Mutants of a minibinder against endoribonuclease YbeY

The target is endoribonuclease YbeY from Commensalibacter.

Target sequence: MQPIYQTRQSLNEKLIVQERQWCRFMPKLLPLIYRIHQVLPITEETNLCFSNDLAIKKLNGQFRGKNKPTNVLTFELPDGGMVGGDIIFALQTIQKEASQNKRPFMHHLAHLMIHGLLHLQGYDHIYVNDAKEMEMKEALLLQKLNIPNPWKLYPLRSL

Starting binder sequence: MPMTVEVEDKNINGEDYVFIRLFEFEGNLRMEIQISTEGEELRERAEFLTRVAQDHVDEINRAHQ

In silico complex, binder last:
């Protein structure tokens, strides 16, 4: 049964704040998500879950096995025809990675969010040379957001 | 028509939730923030995030109007 919102326009995302420590990042996070939506639309079937390491470790062990990265998990919709799903962020791991790579937290988070969104769009299934195509798309989107590209695909190009 | 913020309190299966909804210029839902009941101080977190959402919407409205 469809709720009263079944006639709403697409392009709304659901933000689920599970870990309270995410709250202090929200003033910068909401504008970032808005900007990302302008260059990579986020569908109404997409949930952005701002979680913690413990919750992600449980999910990663249950569904993905231990060798899966724990900073972010993506779950595509089971039908495979709709663009959307869940992207779950582990605050503590993402903070650690940003610090280790000497990147601003918000830049690292933006990259991970774009990566997850591209996975939900099926970029890893659509292109012949999927890894390179996905990295090129990530680089382009980060450039549009004025976020330094961590890849050195085009070292002669300035930002 | 400017973007707006609406807040709804719900009890689902005995647990309290707060939903903060940002509506677009034409009244369509643009974003929904669900505050999980995990952890303490749900009301304080809801008030803080509502203010953050309202500031964000106000900034968008200024930039587009």

All structures and outcomes are computed rather than measured, with each effect judged by comparing predicted interfaces.

(1) The binder mutations E32->H and H56->Y put the first mutant far behind the starting sequence in the prediction. Originally, E32 in binder strand 3 forms backbone hydrogen bonds with target E13 and L15, while H56 in binder helix 1 rests against target L30, P31 and Y34. The mutant cannot be placed reliably on the target, and either mutation could be responsible.

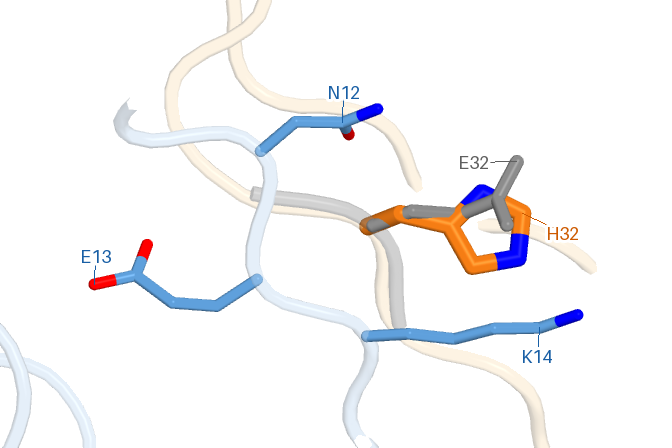
Binder E32->H near target N12, E13 and K14, with the old side chain gray, the new one orange and target residues blue. Dashes in these pictures mark polar contacts in a single prediction; only those that persist from model to model count as bonds in the text.

(2) With R30->Y and I60->W, the modelled interface deteriorates sharply. In strand 3, binder R30 only grazes the target, whereas Y30 lies against target Y34. In the helix, W60 keeps the isoleucine's contact with that tyrosine and adds a hydrogen bond. Binder M31 gains contact with target L30, but binder Q34 loses its hydrogen bond to target K14. These contacts do not readily explain so large a decline.

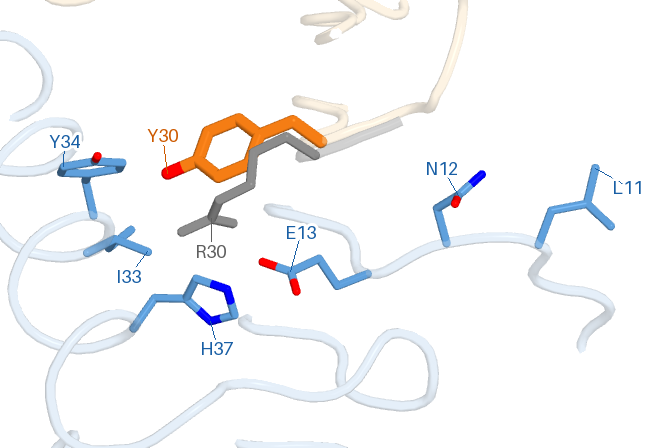
Binder R30->Y with target L11, N12, E13, I33, Y34 and H37.

(3) The T37->G mutant comes out far ahead in the prediction and becomes the parent sequence. Neither residue at this binder loop position touches the target consistently, but nearby binder I35 now packs against target V17. Glycine allows backbone angles that threonine disfavors, which may let the end of strand 3 settle against the target.

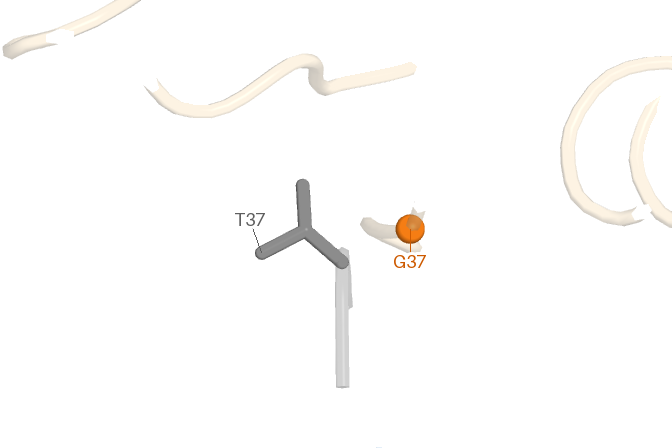
Binder T37->G, with no target residue near enough to be drawn.

(4) E41->Y falls behind the parent sequence in the prediction. E41, in binder helix 1, forms a salt bridge with target R20. Tyrosine lies against that arginine and hydrogen-bonds to it, but these neutral contacts apparently do not make up for the charge pair.

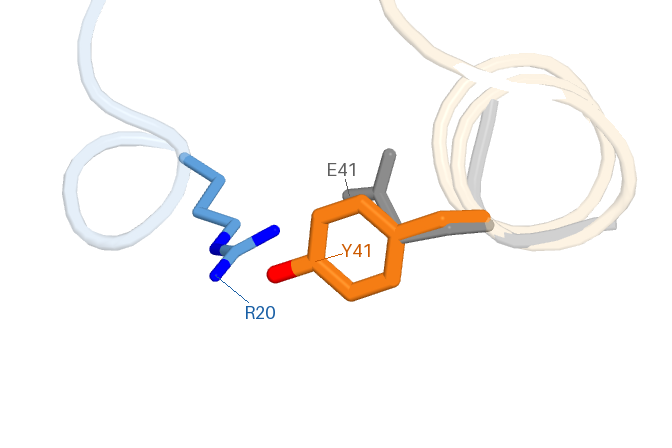
Binder E41->Y beside target R20, with the old binder superimposed on the new pose.

(5) Combining Q34->W with F48->P makes the modelled interface deteriorate greatly. Binder Q34 normally hydrogen-bonds to target K14, touches K14 and I16, and pairs its backbone with L15 and V17. Binder F48 covers target C23 and P27. No dependable arrangement emerges for the mutant. Proline may disrupt the helix while removing an aromatic contact, although its effect cannot be separated from the tryptophan's.

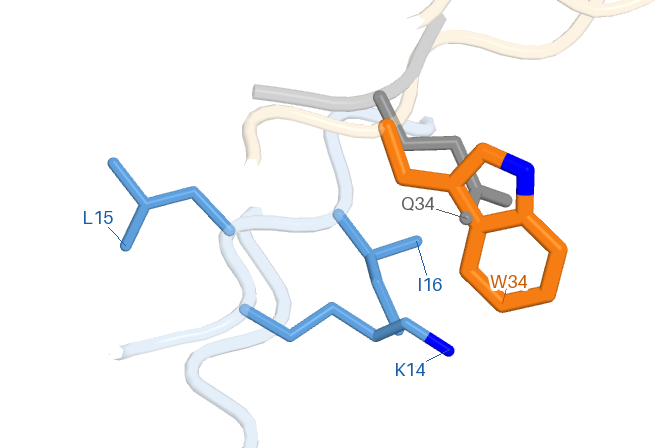
Binder Q34->W with target K14, L15 and I16.

(6) The mutant carrying R30->Y and I60->L comes out about level with the parent sequence, which is retained. Binder R30 in this background touches target Y34 and H37 and hydrogen-bonds to H37, while tyrosine keeps only the Y34 contact. Binder L60 meets target Y34 as isoleucine does. Since mutant 2 shares R30->Y, its bulky tryptophan is the likelier cause of that decline, though the two parent sequences differ.

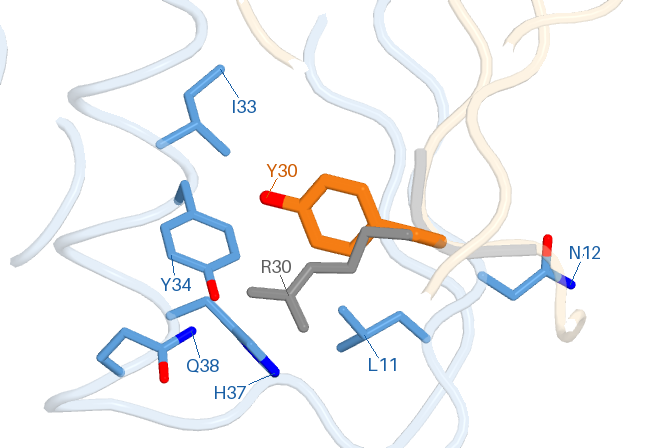
Binder R30->Y with target L11, N12, I33, Y34, H37 and Q38.

(7) L49->E lands far behind in the prediction. The leucine, in binder helix 1, sits against target C23 and M26, and with glutamate the binder has no reliable placement. The probable cause is the cost of burying a charge against two largely nonpolar, sulfur-containing side chains.

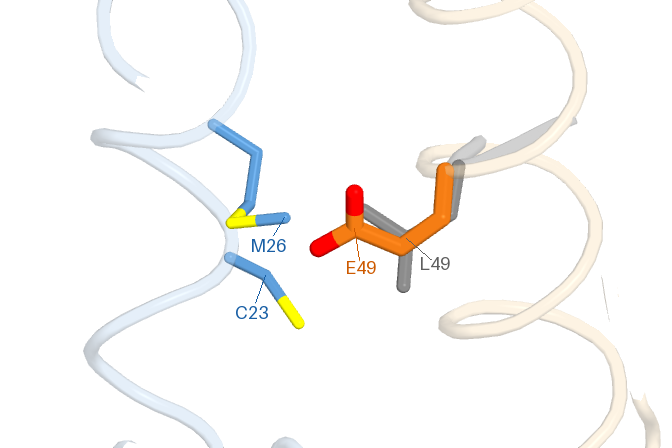
Binder L49->E near target C23 and M26, with the mutant superimposed on the earlier pose.

(8) The modelled interface deteriorates with R30->A and R45->Y. Binder A30 makes a backbone hydrogen bond to target L11 but gives up the arginine's contacts with target Y34 and H37. In the helix, binder Y45 touches target R20 and C23, as R45 does. The lost reach at position 30 is a plausible cause, but neither mutation is isolated.

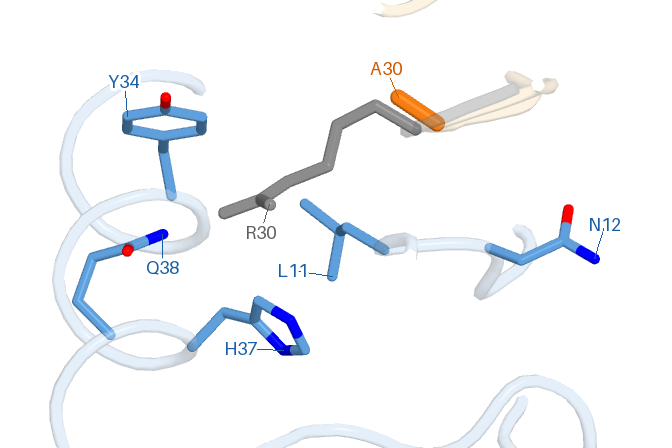
Binder R30->A with target L11, N12, Y34, H37 and Q38.

(9) M31->K leaves the mutant far behind in the prediction. From strand 3, binder M31 nestles against target L15 and I33. Lysine is similarly long and flexible, yet yields no well-defined complex, suggesting that this hydrophobic patch does not accept its charged tip.

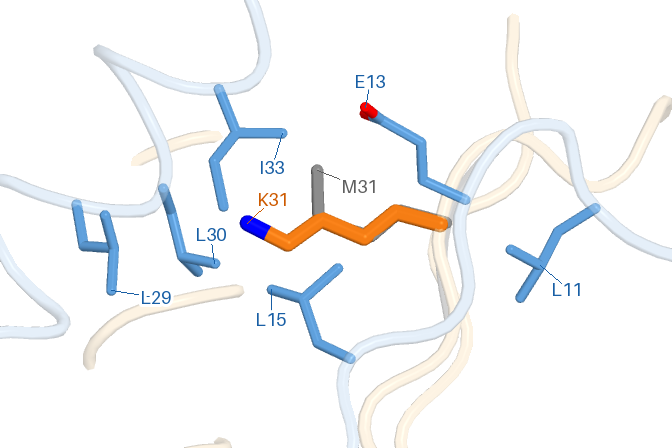
Binder M31->K among target L11, E13, L15, L29, L30 and I33, with the mutant superimposed on the earlier pose.

(10) When L49->H is paired with A53->L, the modelled interface deteriorates severely. In the parent helix, L49 contacts target C23 and M26, and A53 just brushes target L30. The mutant's position on the target is uncertain. Histidine may be too polar for this surface, leucine may overfill the alanine's space, or both.

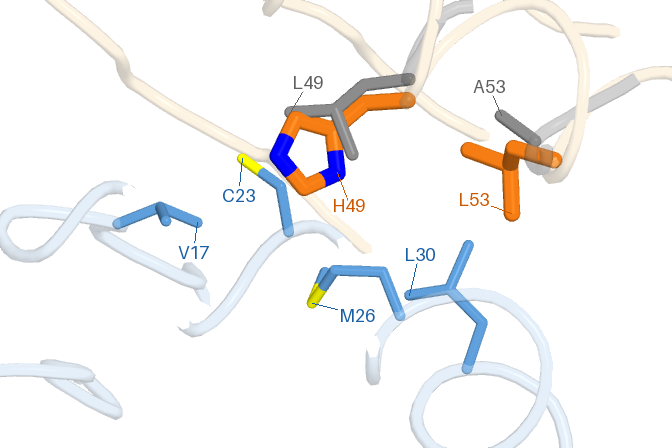
Binder L49->H and A53->L near target V17, C23, M26 and L30, with the mutant superimposed on the earlier pose.

(11) Q34->E with R51->K leaves the modelled interface essentially unchanged, and neither is carried forward. Binder E34 preserves the backbone pairing and the contacts with target K14 and I16, replacing the hydrogen bond to K14 with a salt bridge. Binder helix position 51 has no lasting target contact with either residue. The new charge pair brings no evident benefit.

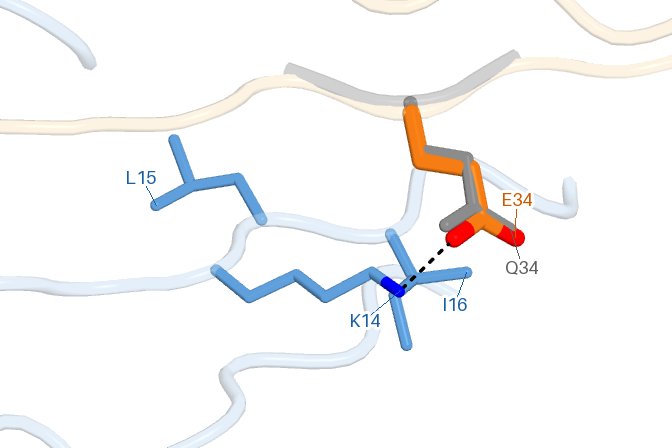
Binder Q34->E with target K14, L15 and I16.

(12) With E24->D and R45->M, the modelled interface improves, and both enter the parent sequence. Position 24, in binder strand 2, makes no consistent target contact before or after. Binder M45 retains the packing against target R20 and C23, and binder E44 gains a salt bridge with R20. Removing a positive charge beside the target arginine may help, although a contribution from D24 cannot be excluded.

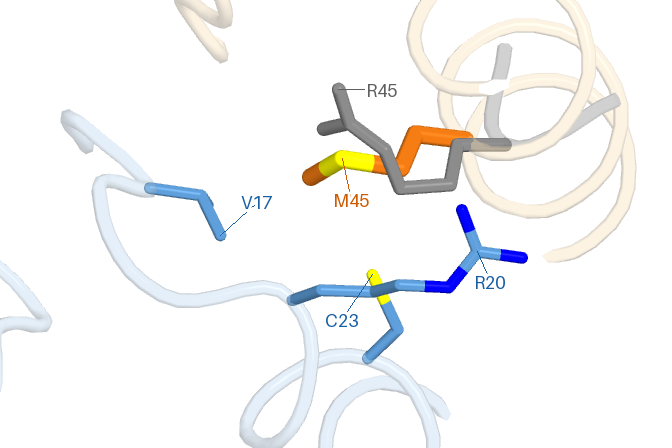
Binder R45->M with target V17, R20 and C23.

(13) The Q34->G mutant comes out behind the new parent sequence in the prediction. Glycine keeps the backbone bonds to target L15 and V17 but loses the side-chain contacts with target K14 and I16. Binder R30 loses its salt bridge to target E13 and its contact with Y34, and binder E32 loses its backbone bond to E13. R30 gains a backbone hydrogen bond to target K14, but like charges now sit close together: R30 by target K14, and E32 by target E13. Glycine may loosen the strand.

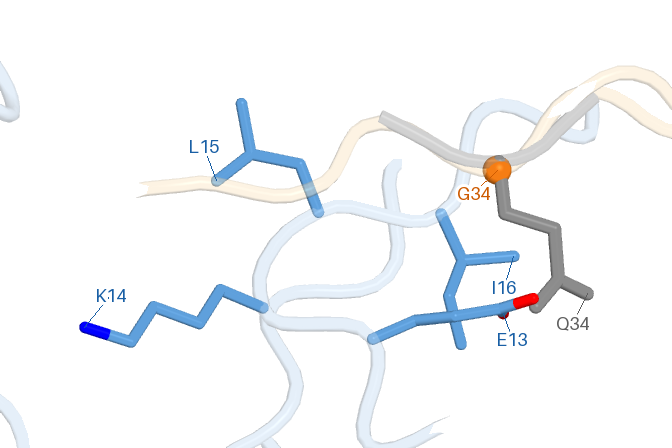
Binder Q34->G with target E13, K14, L15 and I16.

(14) The Q34->S mutant comes out ahead in the prediction and becomes the parent sequence. Serine also keeps only the backbone bonds to target L15 and V17, and binder E32 loses a salt bridge with target K14, so the contacts do not explain the gain. The glutamine's side-chain contacts appear dispensable, and serine may support the strand better than glycine does.

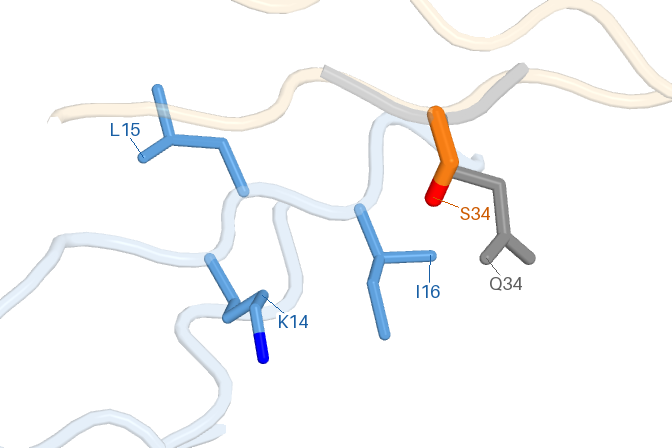
Binder Q34->S with target K14, L15 and I16.

(15) R30->T causes the modelled interface to deteriorate. Binder R30 here lies against target E13, Y34 and H37, forms a salt bridge with E13 and hydrogen-bonds to the backbone of Y34. Threonine retains only the backbone pairing with E13, and binder M31 also loses contact with that residue. A short side chain seems unable to span the target's strand and helix.

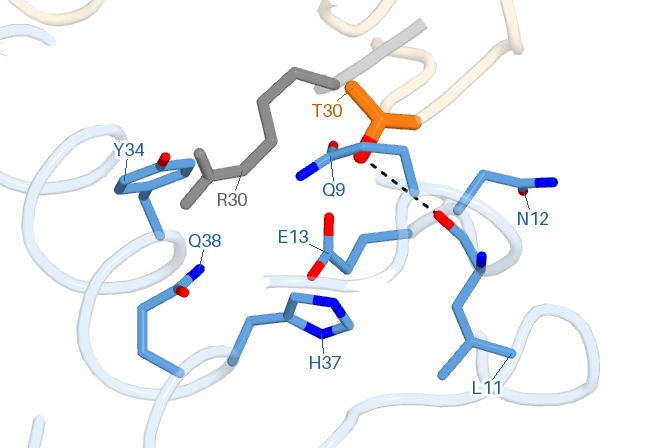
Binder R30->T with target Q9, L11, N12, E13, Y34, H37 and Q38.

(16) Together, E41->D and I60->V come out behind in the prediction. Where binder E41 now simply rests against target R20, aspartate forms a salt bridge and a backbone hydrogen bond with it. Binder V60 still touches target Y34, joined by binder M3, but binder V52 loses contact with target L30. Poorer packing along the helix may outweigh the polar gains, though neither mutation can be singled out.

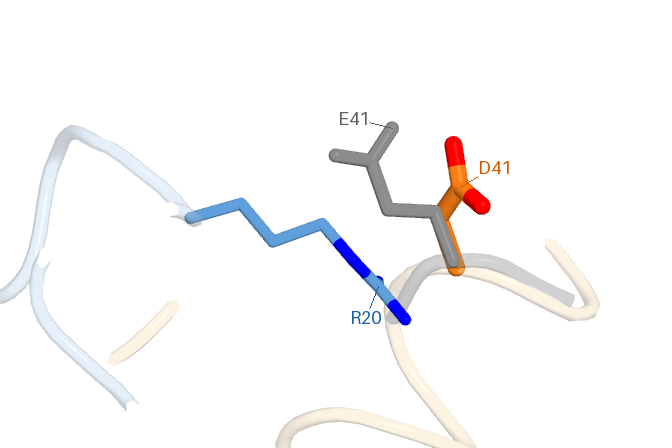
Binder E41->D beside target R20.

(17) With E32->I, the modelled interface deteriorates greatly. Binder E32 lies against target K14 and pairs its backbone with target E13 and L15, whereas isoleucine keeps only the L15 pairing. Binder R30 loses its backbone bond to target E13 and its contact with target Y34, and binder M31 no longer touches E13. Although isoleucine generally suits strands, this end of the pairing appears to come loose.

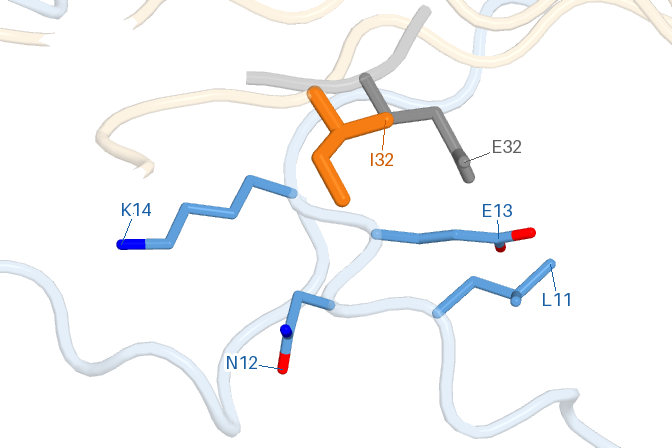
Binder E32->I with target L11, N12, E13 and K14.

The best design overall is mutant 14, which carries E24->D, Q34->S, T37->G and R45->M. It comes out far ahead of the starting sequence in the prediction, with a confidently modelled interface.

Final binder sequence: MPMTVEVEDKNINGEDYVFIRLFDFEGNLRMEISISGEGEELREMAEFLTRVAQDHVDEINRAHQ

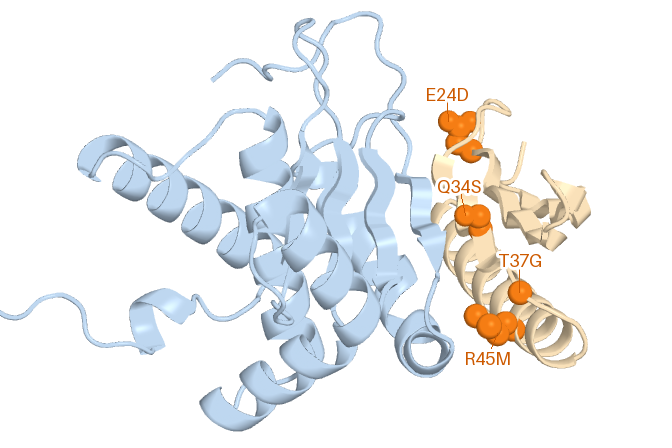
The whole final complex, with the target pale blue, the binder pale orange and side chains that differ from the start as orange spheres.

The predictions favor a binder whose strand 3 pairs with target E13, L15 and V17 through the backbone of positions 30, 32 and 34. On that strand, they favor a long side chain such as arginine at 30, glutamate at 32 and serine at 34, followed by glycine at loop position 37. Nonpolar binder M31, I33 and I35 cover target L15, V17, L30 and I33.

Along the binder helix, the favored face is largely hydrophobic, with M45, F48, L49, V52, H56 and a medium-sized aliphatic residue at 60 following the target from R20 to Y34, and glutamates at 41 and 44 beside target R20. The predictions disfavor the charged binder residues K31 and E49, as well as threonine at 30, isoleucine at 32, glycine at 34 and tyrosine at 41. Proline or added bulk on the helix's contact face also looks unfavorable, though that evidence comes only from double mutants.